# Shaping a nanobody against a plant repeat protein

The target is pentatricopeptide repeat-containing protein At5g27270-like isoform X1 from Actinidia eriantha, and the sequence used here may be one domain of it. The site is mostly helical, with a few loop residues, and mixes hydrophobic, polar and charged side chains.

Target sequence: MLQAGKLRDAANIYECMLSSGVLPSFQTYSIVISVYGQGRNLNKAVEIFNMARSTGVSLDEKAYSNLICCYGKDGKGHEASHMFGKMQEEGMKPGKVSYNIMLNVYATAGLYGEATELFLSHGER

The binder is a 114-residue nanobody, which starts as: QVQLQESGGGLVQAGGSLRLSCAASGSVTSDSYMGWYRQAPGKQREFVAISHGTIKLYAGSVKGRFTISRDNAKNTVYLQMNSLEPEDTAVYYCNVIHGIYDYWGQGTQVTVSA

The two are predicted to dock like this:
């Protein structure tokens, strides 16, 4: 109850910060992306992710995985694949959870060549 | 797919002004994030300003001196730089984020002499 209210308050504070011209912190971006990602509001989650990137804030694997999962559930496998590649370009090494999310995205989208390639690369780690 | 063309850099004396422009072509909309970064010699690229919808944000070091603006009909973002200081000397890069894709210009040199 209190934790859910604090997450929604964080989203409201974020919007107020932006309208007031205040730069959000990494922690603020991370919390708000989690709020909208868990609610499966892809449009809002992407907006916050893009605002973080546009203001020079580097996000972590969890933020990328949230977006990848949302894209996958919306049937946007190619976009999810692009985000997965972007995460790796920024120097992150995907963990087991991120690999499993991406495998499921590829399989659901019918991208079986990509799924096979990802599965085979998993064994090196 | 977005192509960026930057202009407006140059040499100016301290206290002077410059206006940078970045024209974007392709799939740019009013929902795109258009903005500016800069990189001084020996330093990492840093955020300067961003425009998205009605939201305009500035790095603290330029707030009050720089103004970002946008002409959505021309898909062009501007950076009006007033009260320039030698520490503003850098290559200024246009950045556009549209959807999950980000695009960068080649940069334009701004040099502020004492």

All structures and binding effects here are computed predictions, not experimental findings. Each step makes substitutions in the parent, the best design so far. Residues are numbered sequentially along each chain, and belong to the binder unless identified as the target's.

## Step 1: Y58V and I100Y

Predicted affinity following Y58V and I100Y turns out lower. In CDR3, Ile100 rests against target Tyr71, Glu79 and His82, while the larger tyrosine loses the target's Tyr71. Position 58 in CDR2 only grazes target Leu23 either way, so a poorer fit at 100 seems the likelier cause. The parent stays.

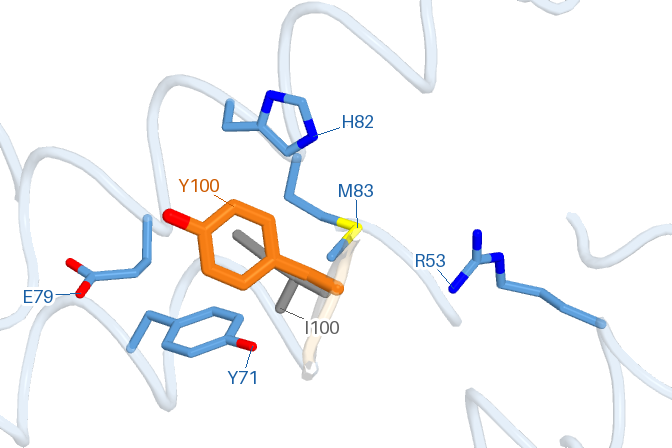
I100Y near target Tyr71, Glu79 and His82, with the old side chain gray, the new one orange and target residues blue. Only one of the repeated predictions is pictured each time, with dashes for its possible hydrogen bonds; the discussion ignores those that don't recur across predictions.

## Step 2: I50P, L57A, Y101L and D102V

This variant is predicted to bind far worse and is dropped. In the parent, Ile50 meets target Ser54, Leu57 covers target Gly21 and Leu23, Tyr101 touches target His82, and Asp102 forms salt bridges with target Arg53 and Lys86. The variant cannot be placed reliably, so its contacts are unknown. Lost charge pairing or a strand distorted by proline could contribute.

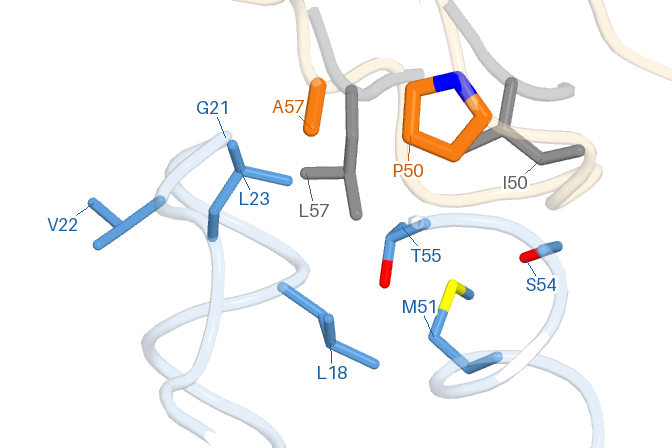
L57A and I50P overlaid on the parent's pose, near target Gly21, Leu23 and Ser54.

## Step 3: Y33F and I50V

Here Y33F and I50V are examined, and modelled binding is enhanced. In CDR1, Phe33 gives up tyrosine's hydrogen bond to the backbone of target Glu47 and lies against that residue instead, still touching target Asn50, Met51 and Ser54. In CDR2, Val50 keeps target Ser54, and His52 gains contact with target Glu47. Trimming these side chains may let the surfaces settle together. Both substitutions carry forward.

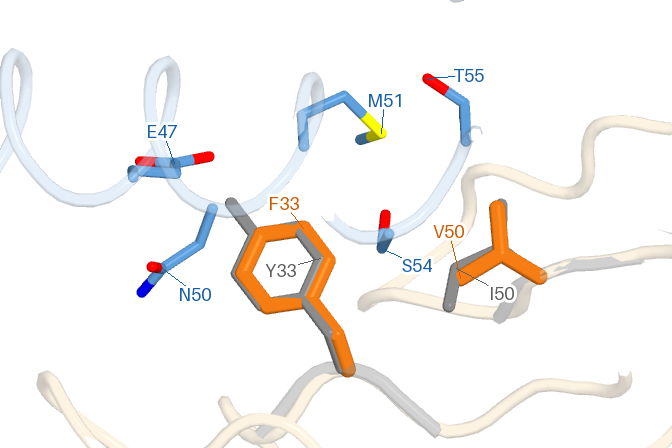
Y33F and I50V beside target Glu47, Asn50, Met51 and Ser54.

## Step 4: L57Y and Y101T

For L57Y with Y101T, computed affinity is sharply down. Tyr57 reaches more of the target than leucine does and hydrogen-bonds to the backbone of target Val22, but Phe47 loses target Leu23 and Ile55 loses target Leu18. In CDR3, Thr101 scarcely reaches target His82, and Ile100 loses its backbone hydrogen bond there. The new ring may gain contacts at its neighbours' expense. Neither change is kept.

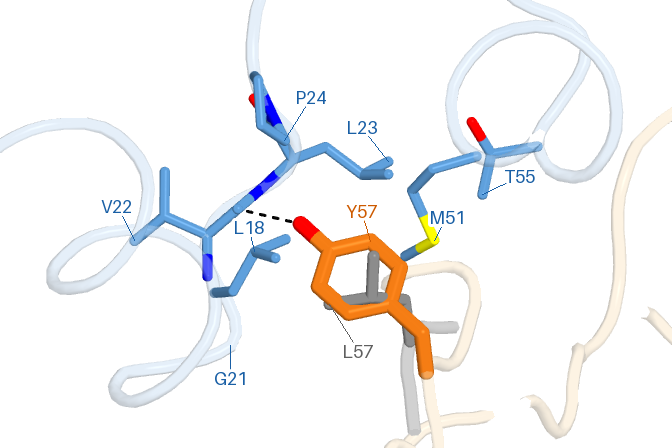
L57Y among target Leu18, Gly21, Val22 and Leu23.

## Step 5: I97L and I100K

I97L and I100K are expected to make a looser binder than the parent, which stays. In CDR3, Leu97 loses isoleucine's contact with target Ser54. Ile100 in this parent touches target Tyr71, Glu79, His82 and Met83, of which lysine retains only His82. No salt bridge to target Glu79 appears, suggesting that this patch rewards shape more than opposite charge.

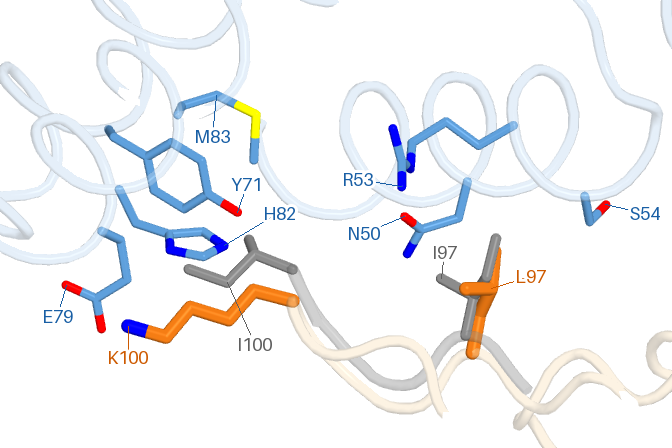
I100K and I97L with target Arg53, Ser54, Glu79 and His82.

## Step 6: H98Q and I100P

Predicted affinity after H98Q and I100P comes out higher. Pro100 keeps contact with target Tyr71, Glu79 and Met83, along with the hydrogen bond to target His82. The backbones of Gly99 and Pro100 now also bond to target Arg53. Proline may hold CDR3 in a useful shape, although position 98, without lasting target contact before or after, could help indirectly. Both join the parent.

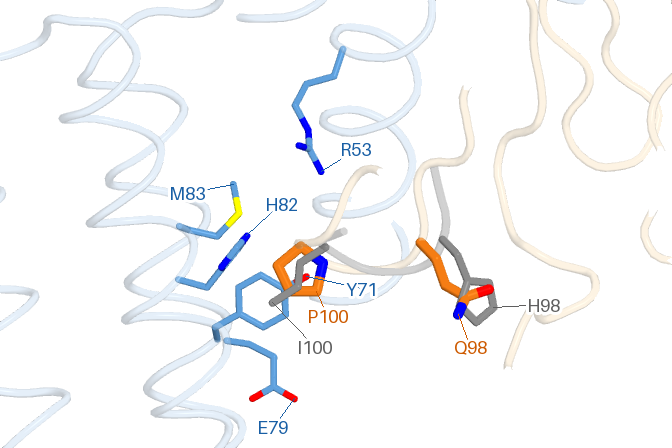
I100P and H98Q with target Arg53, Tyr71, His82 and Met83.

## Step 7: H52R and P100W

The H52R and P100W variant binds worse in the model and is set aside. Arg52 turns histidine's hydrogen bond with target Glu47 into a salt bridge. Trp100 reaches target Val46 but loses target Tyr71 and proline's backbone hydrogen bonds, while Val50, Gly99 and Tyr101 also shed contacts. The bulky indole may displace the loop, costing more than the salt bridge returns.

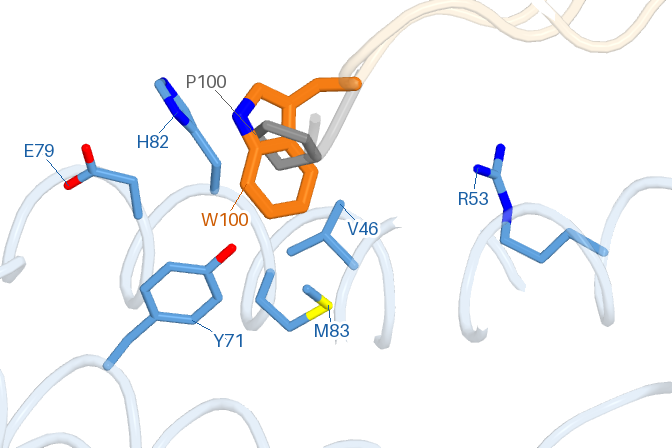
P100W near target Val46, Tyr71, Glu79 and His82.

## Step 8: Y58W and I97E

Next come Y58W and I97E, which diminish predicted binding. Trp58 remains peripheral. Glu97 keeps isoleucine's contacts and adds a salt bridge to target Arg53, but Asp102 loses its own, so the acids may be competing for one partner. His52 also leaves target Met51, and framework Lys63 loses its hydrogen bond to target Gly21. The parent is retained.

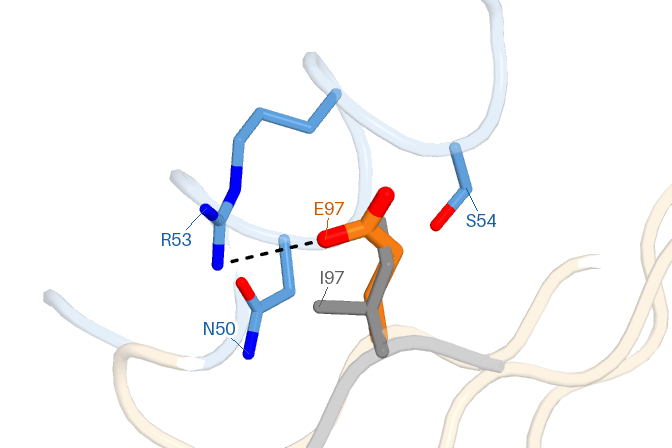
I97E beside target Asn50, Arg53 and Ser54.

## Step 9: F33T and G99E

With F33T and G99E, computed affinity falls steeply. Threonine reduces the broad helix contact of Phe33 to a brush with target Ser54. Glu99 reaches target Val46 and Tyr71 but forfeits glycine's backbone hydrogen bonds to target Asn50 and Arg53. Framework Tyr37 also lets go of target Gly56. Either substitution could explain the drop, and neither is kept.

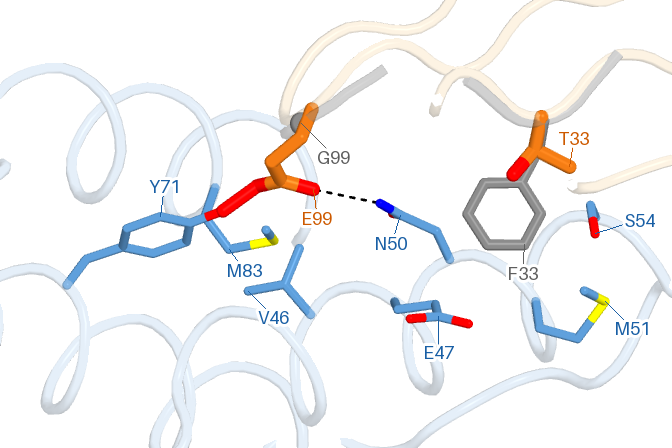
G99E and F33T with target Val46, Asn50, Ser54 and Tyr71.

## Step 10: G99Y and D102Q

G99Y and D102Q are predicted to make a much looser binder. Tyr99 trades glycine's backbone bonds for contacts with target Val46 and Lys76, and Pro100 loses its hold on target Tyr71, Glu79 and His82. Neutral Gln102 hydrogen-bonds to target Arg53 but cannot form aspartate's salt bridges. A shifted loop and a missing charge may both matter. The parent stands.

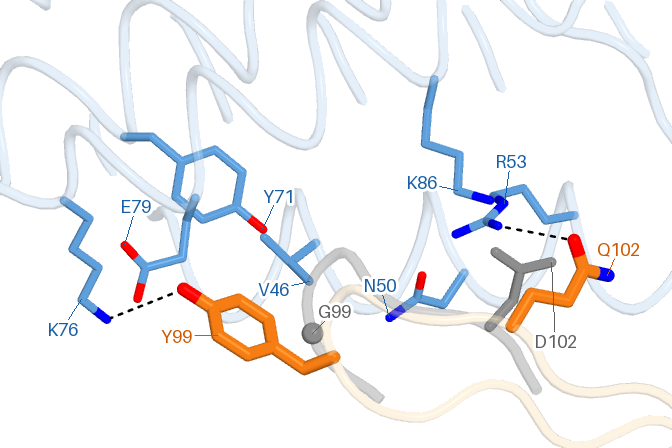
G99Y and D102Q with target Val46, Arg53, Lys76 and Lys86.

## Step 11: L57V and P100S

Modelled affinity following L57V and P100S is far lower, so both are discarded. Leu57 spans target Gly21, Leu23 and Met51, of which the shorter valine reaches only Leu23. Ser100 loses target Tyr71 and Glu79, and neither it nor Gly99 bonds to target Arg53. Less buried surface and a more flexible loop are plausible causes.

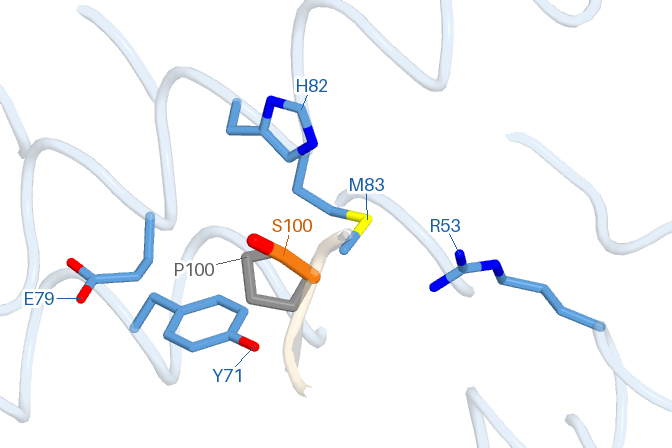
P100S near target Arg53, Tyr71, Glu79 and His82.

## Step 12: V50T and Y58V

The V50T and Y58V variant is predicted to bind about as well as the parent, which stays. Threonine, similar in shape to valine, keeps the contact with target Ser54 and adds a hydrogen bond, perhaps just repaying the cost of taking its hydroxyl out of water. Val58 again only skims target Leu23, which supports suspecting I100Y in step 1.

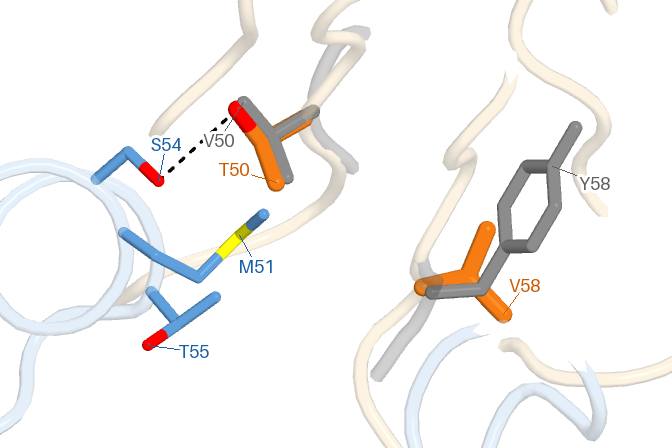
V50T and Y58V with target Met51, Ser54 and Thr55.

## Step 13: F33Y, L57F, Y58K and D102N

Here these substitutions are examined together, and computed binding is greatly diminished. Tyr33 regains its original hydrogen bond, Lys58 makes no lasting contact, and Asn102 loses the salt bridges to target Arg53 and Lys86. Phe57 spreads across the target loop while Phe47 and Ile55 lose contacts, echoing step 4 and suggesting that a ring here crowds its neighbours. None carries forward.

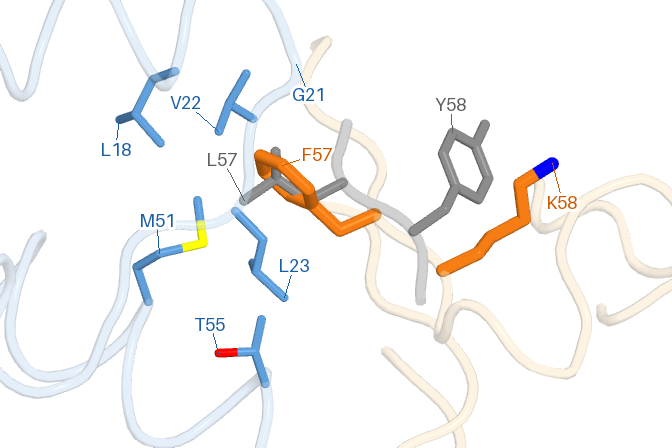
L57F and Y58K with target Leu18, Gly21, Val22 and Leu23.

## Step 14: G53L, I55T, I97N and D102E

For this combination, predicted affinity is up. Asn97 hydrogen-bonds to target Arg53 and Ser54, which isoleucine's side chain cannot do. Glu102 keeps the salt bridge to target Lys86 but now simply leans on target Arg53, and sits near the like charge of target Glu90.

In CDR2, position 53 still makes no stable contact, and Thr55 has only a faint touch on target Leu18. The polar match at 97 is an appealing explanation, but no variant isolates it. All four enter the parent.

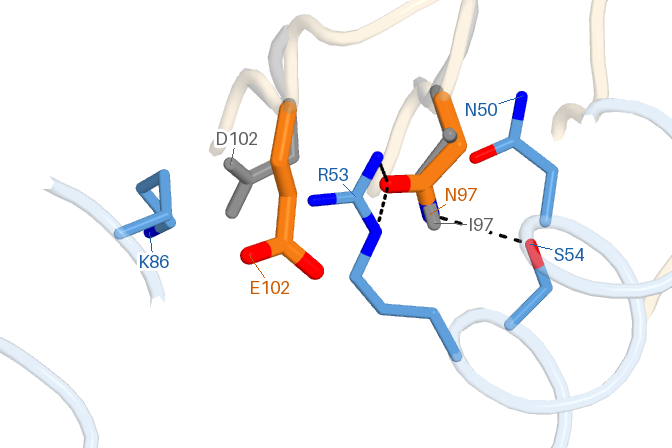
I97N and D102E beside target Asn50, Arg53, Ser54 and Lys86.

## Step 15: L57I and G99I

L57I and G99I are expected to loosen binding greatly. Ile57 abandons target Gly21, Leu23 and Met51 for target Thr55, and Phe47 and Lys63 lose their contacts with the target loop. Ile99 gains hydrophobic partners in target Val46, Phe49 and Met83. Target Arg53 gains a salt bridge to Glu102 but loses its hydrogen bond to Asn97. The losses apparently outweigh the gains, and the parent remains.

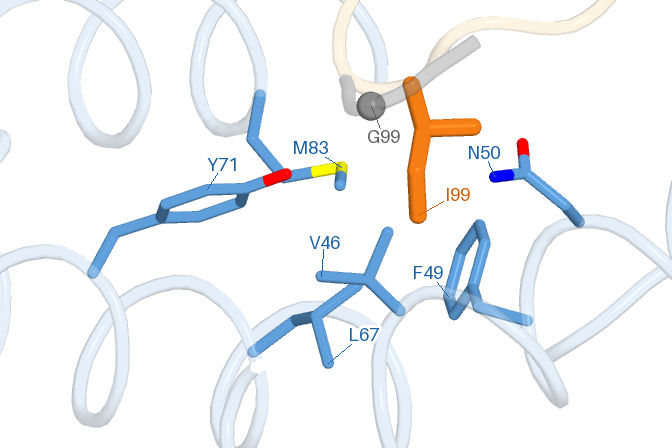
G99I among target Val46, Phe49, Asn50, Tyr71 and Met83.

## Step 16: Y58F and E102F

After Y58F and E102F, computed affinity turns out lower. Phe58 stays at the margin. Phe102 still lies against target Arg53 but cannot form the salt bridge with target Lys86, and Asn97 loses its grip on target Arg53. An acid at 102 seems worthwhile despite the nearby target Glu90. Both changes are dropped.

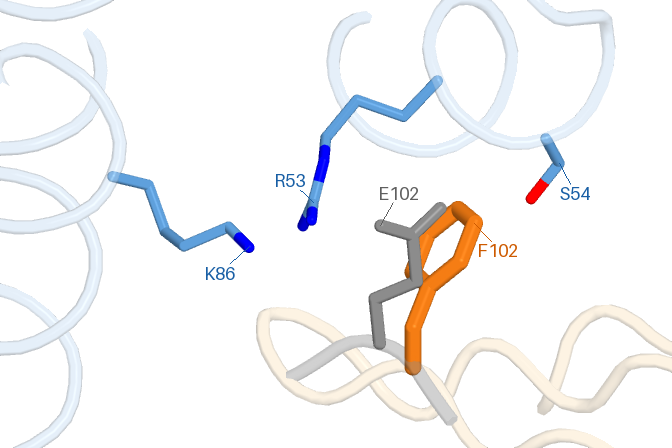
E102F near target Arg53, Ser54 and Lys86.

## Step 17: F33M, A59V, G99L and P100S

This variant is modelled to bind worse and is not kept. Met33 preserves phenylalanine's contacts, and position 59 in CDR2 hardly meets the target either way. Leu99 loses glycine's backbone bond to target Asn50. Ser100 picks up that partner but gives up target Arg53, Tyr71, Glu79 and Met83, and Asn97 also loses target Arg53. The rearranged CDR3 is the likelier cause.

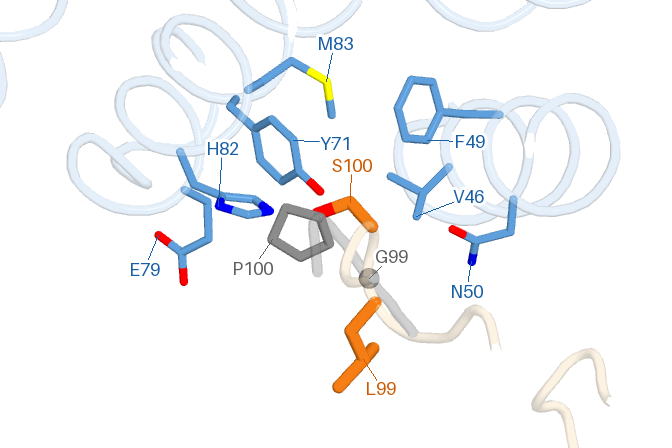
P100S and G99L with target Phe49, Asn50, Tyr71 and His82.

## Step 18: H52V and P100Y

Here H52V and P100Y are examined, and predicted binding is much weakened. Val52 loses histidine's contact with target Glu47. Tyr100 loses target Tyr71 and the backbone bond to target His82, from which Tyr101 also separates. A large ring again seems to fit poorly at 100, though H52V may share the cost. The parent stays.

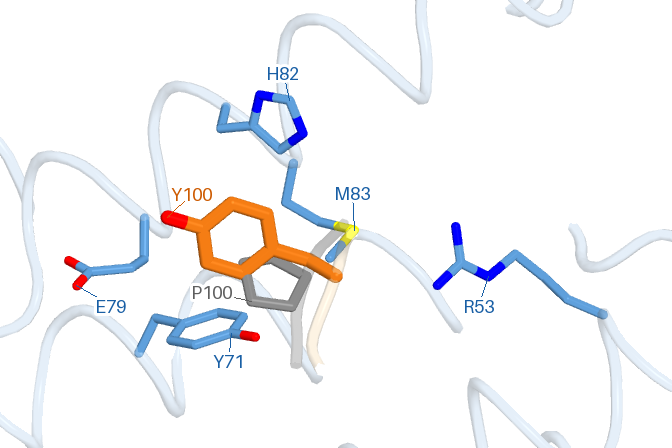
P100Y near target Arg53, Tyr71, Glu79 and His82.

## What this target wants from a binder

The best design comes from step 14 and is predicted to bind far better than the start. It carries Y33F, I50V, G53L, I55T, I97N, H98Q, I100P and D102E.

Final sequence: QVQLQESGGGLVQAGGSLRLSCAASGSVTSDSFMGWYRQAPGKQREFVAVSHLTTKLYAGSVKGRFTISRDNAKNTVYLQMNSLEPEDTAVYYCNVNQGPYEYWGQGTQVTVSA

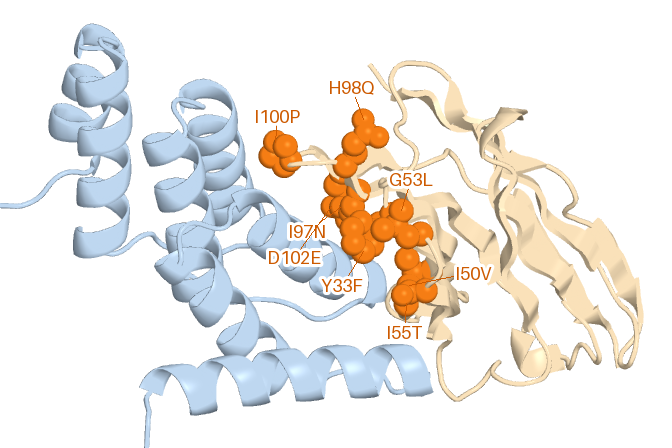
The final complex, with the target pale blue, the binder pale orange and side chains that differ from the start as orange spheres.

Substitutions always came in groups, so preferences at single positions are inferences. Against the target helix running through Glu47 and Ser54, the predictions favor a broad hydrophobic Phe33 and a small valine or threonine at 50, supported by His52 and framework Tyr37. At the target's Gly21 to Leu23 loop, they favor Leu57 alongside Phe47 and Lys63. Position 58 appears to contribute little.

In CDR3, they favor Gly99 and Pro100, whose backbones bond to target Asn50, Arg53 and His82 while the compact proline ring meets target Tyr71, Glu79 and Met83. Around these sit a neutral, polar Asn97, Tyr101 against target His82, and an acid at 102 paired with target Lys86.

The predictions argue against any side chain at 99, large aromatics, lysine or serine at 100, aromatic or beta-branched residues at 57, a competing acid at 97, and removing the charge at 102. Several of these make new contacts of their own while their neighbours lose others, so judge each substitution across the whole interface.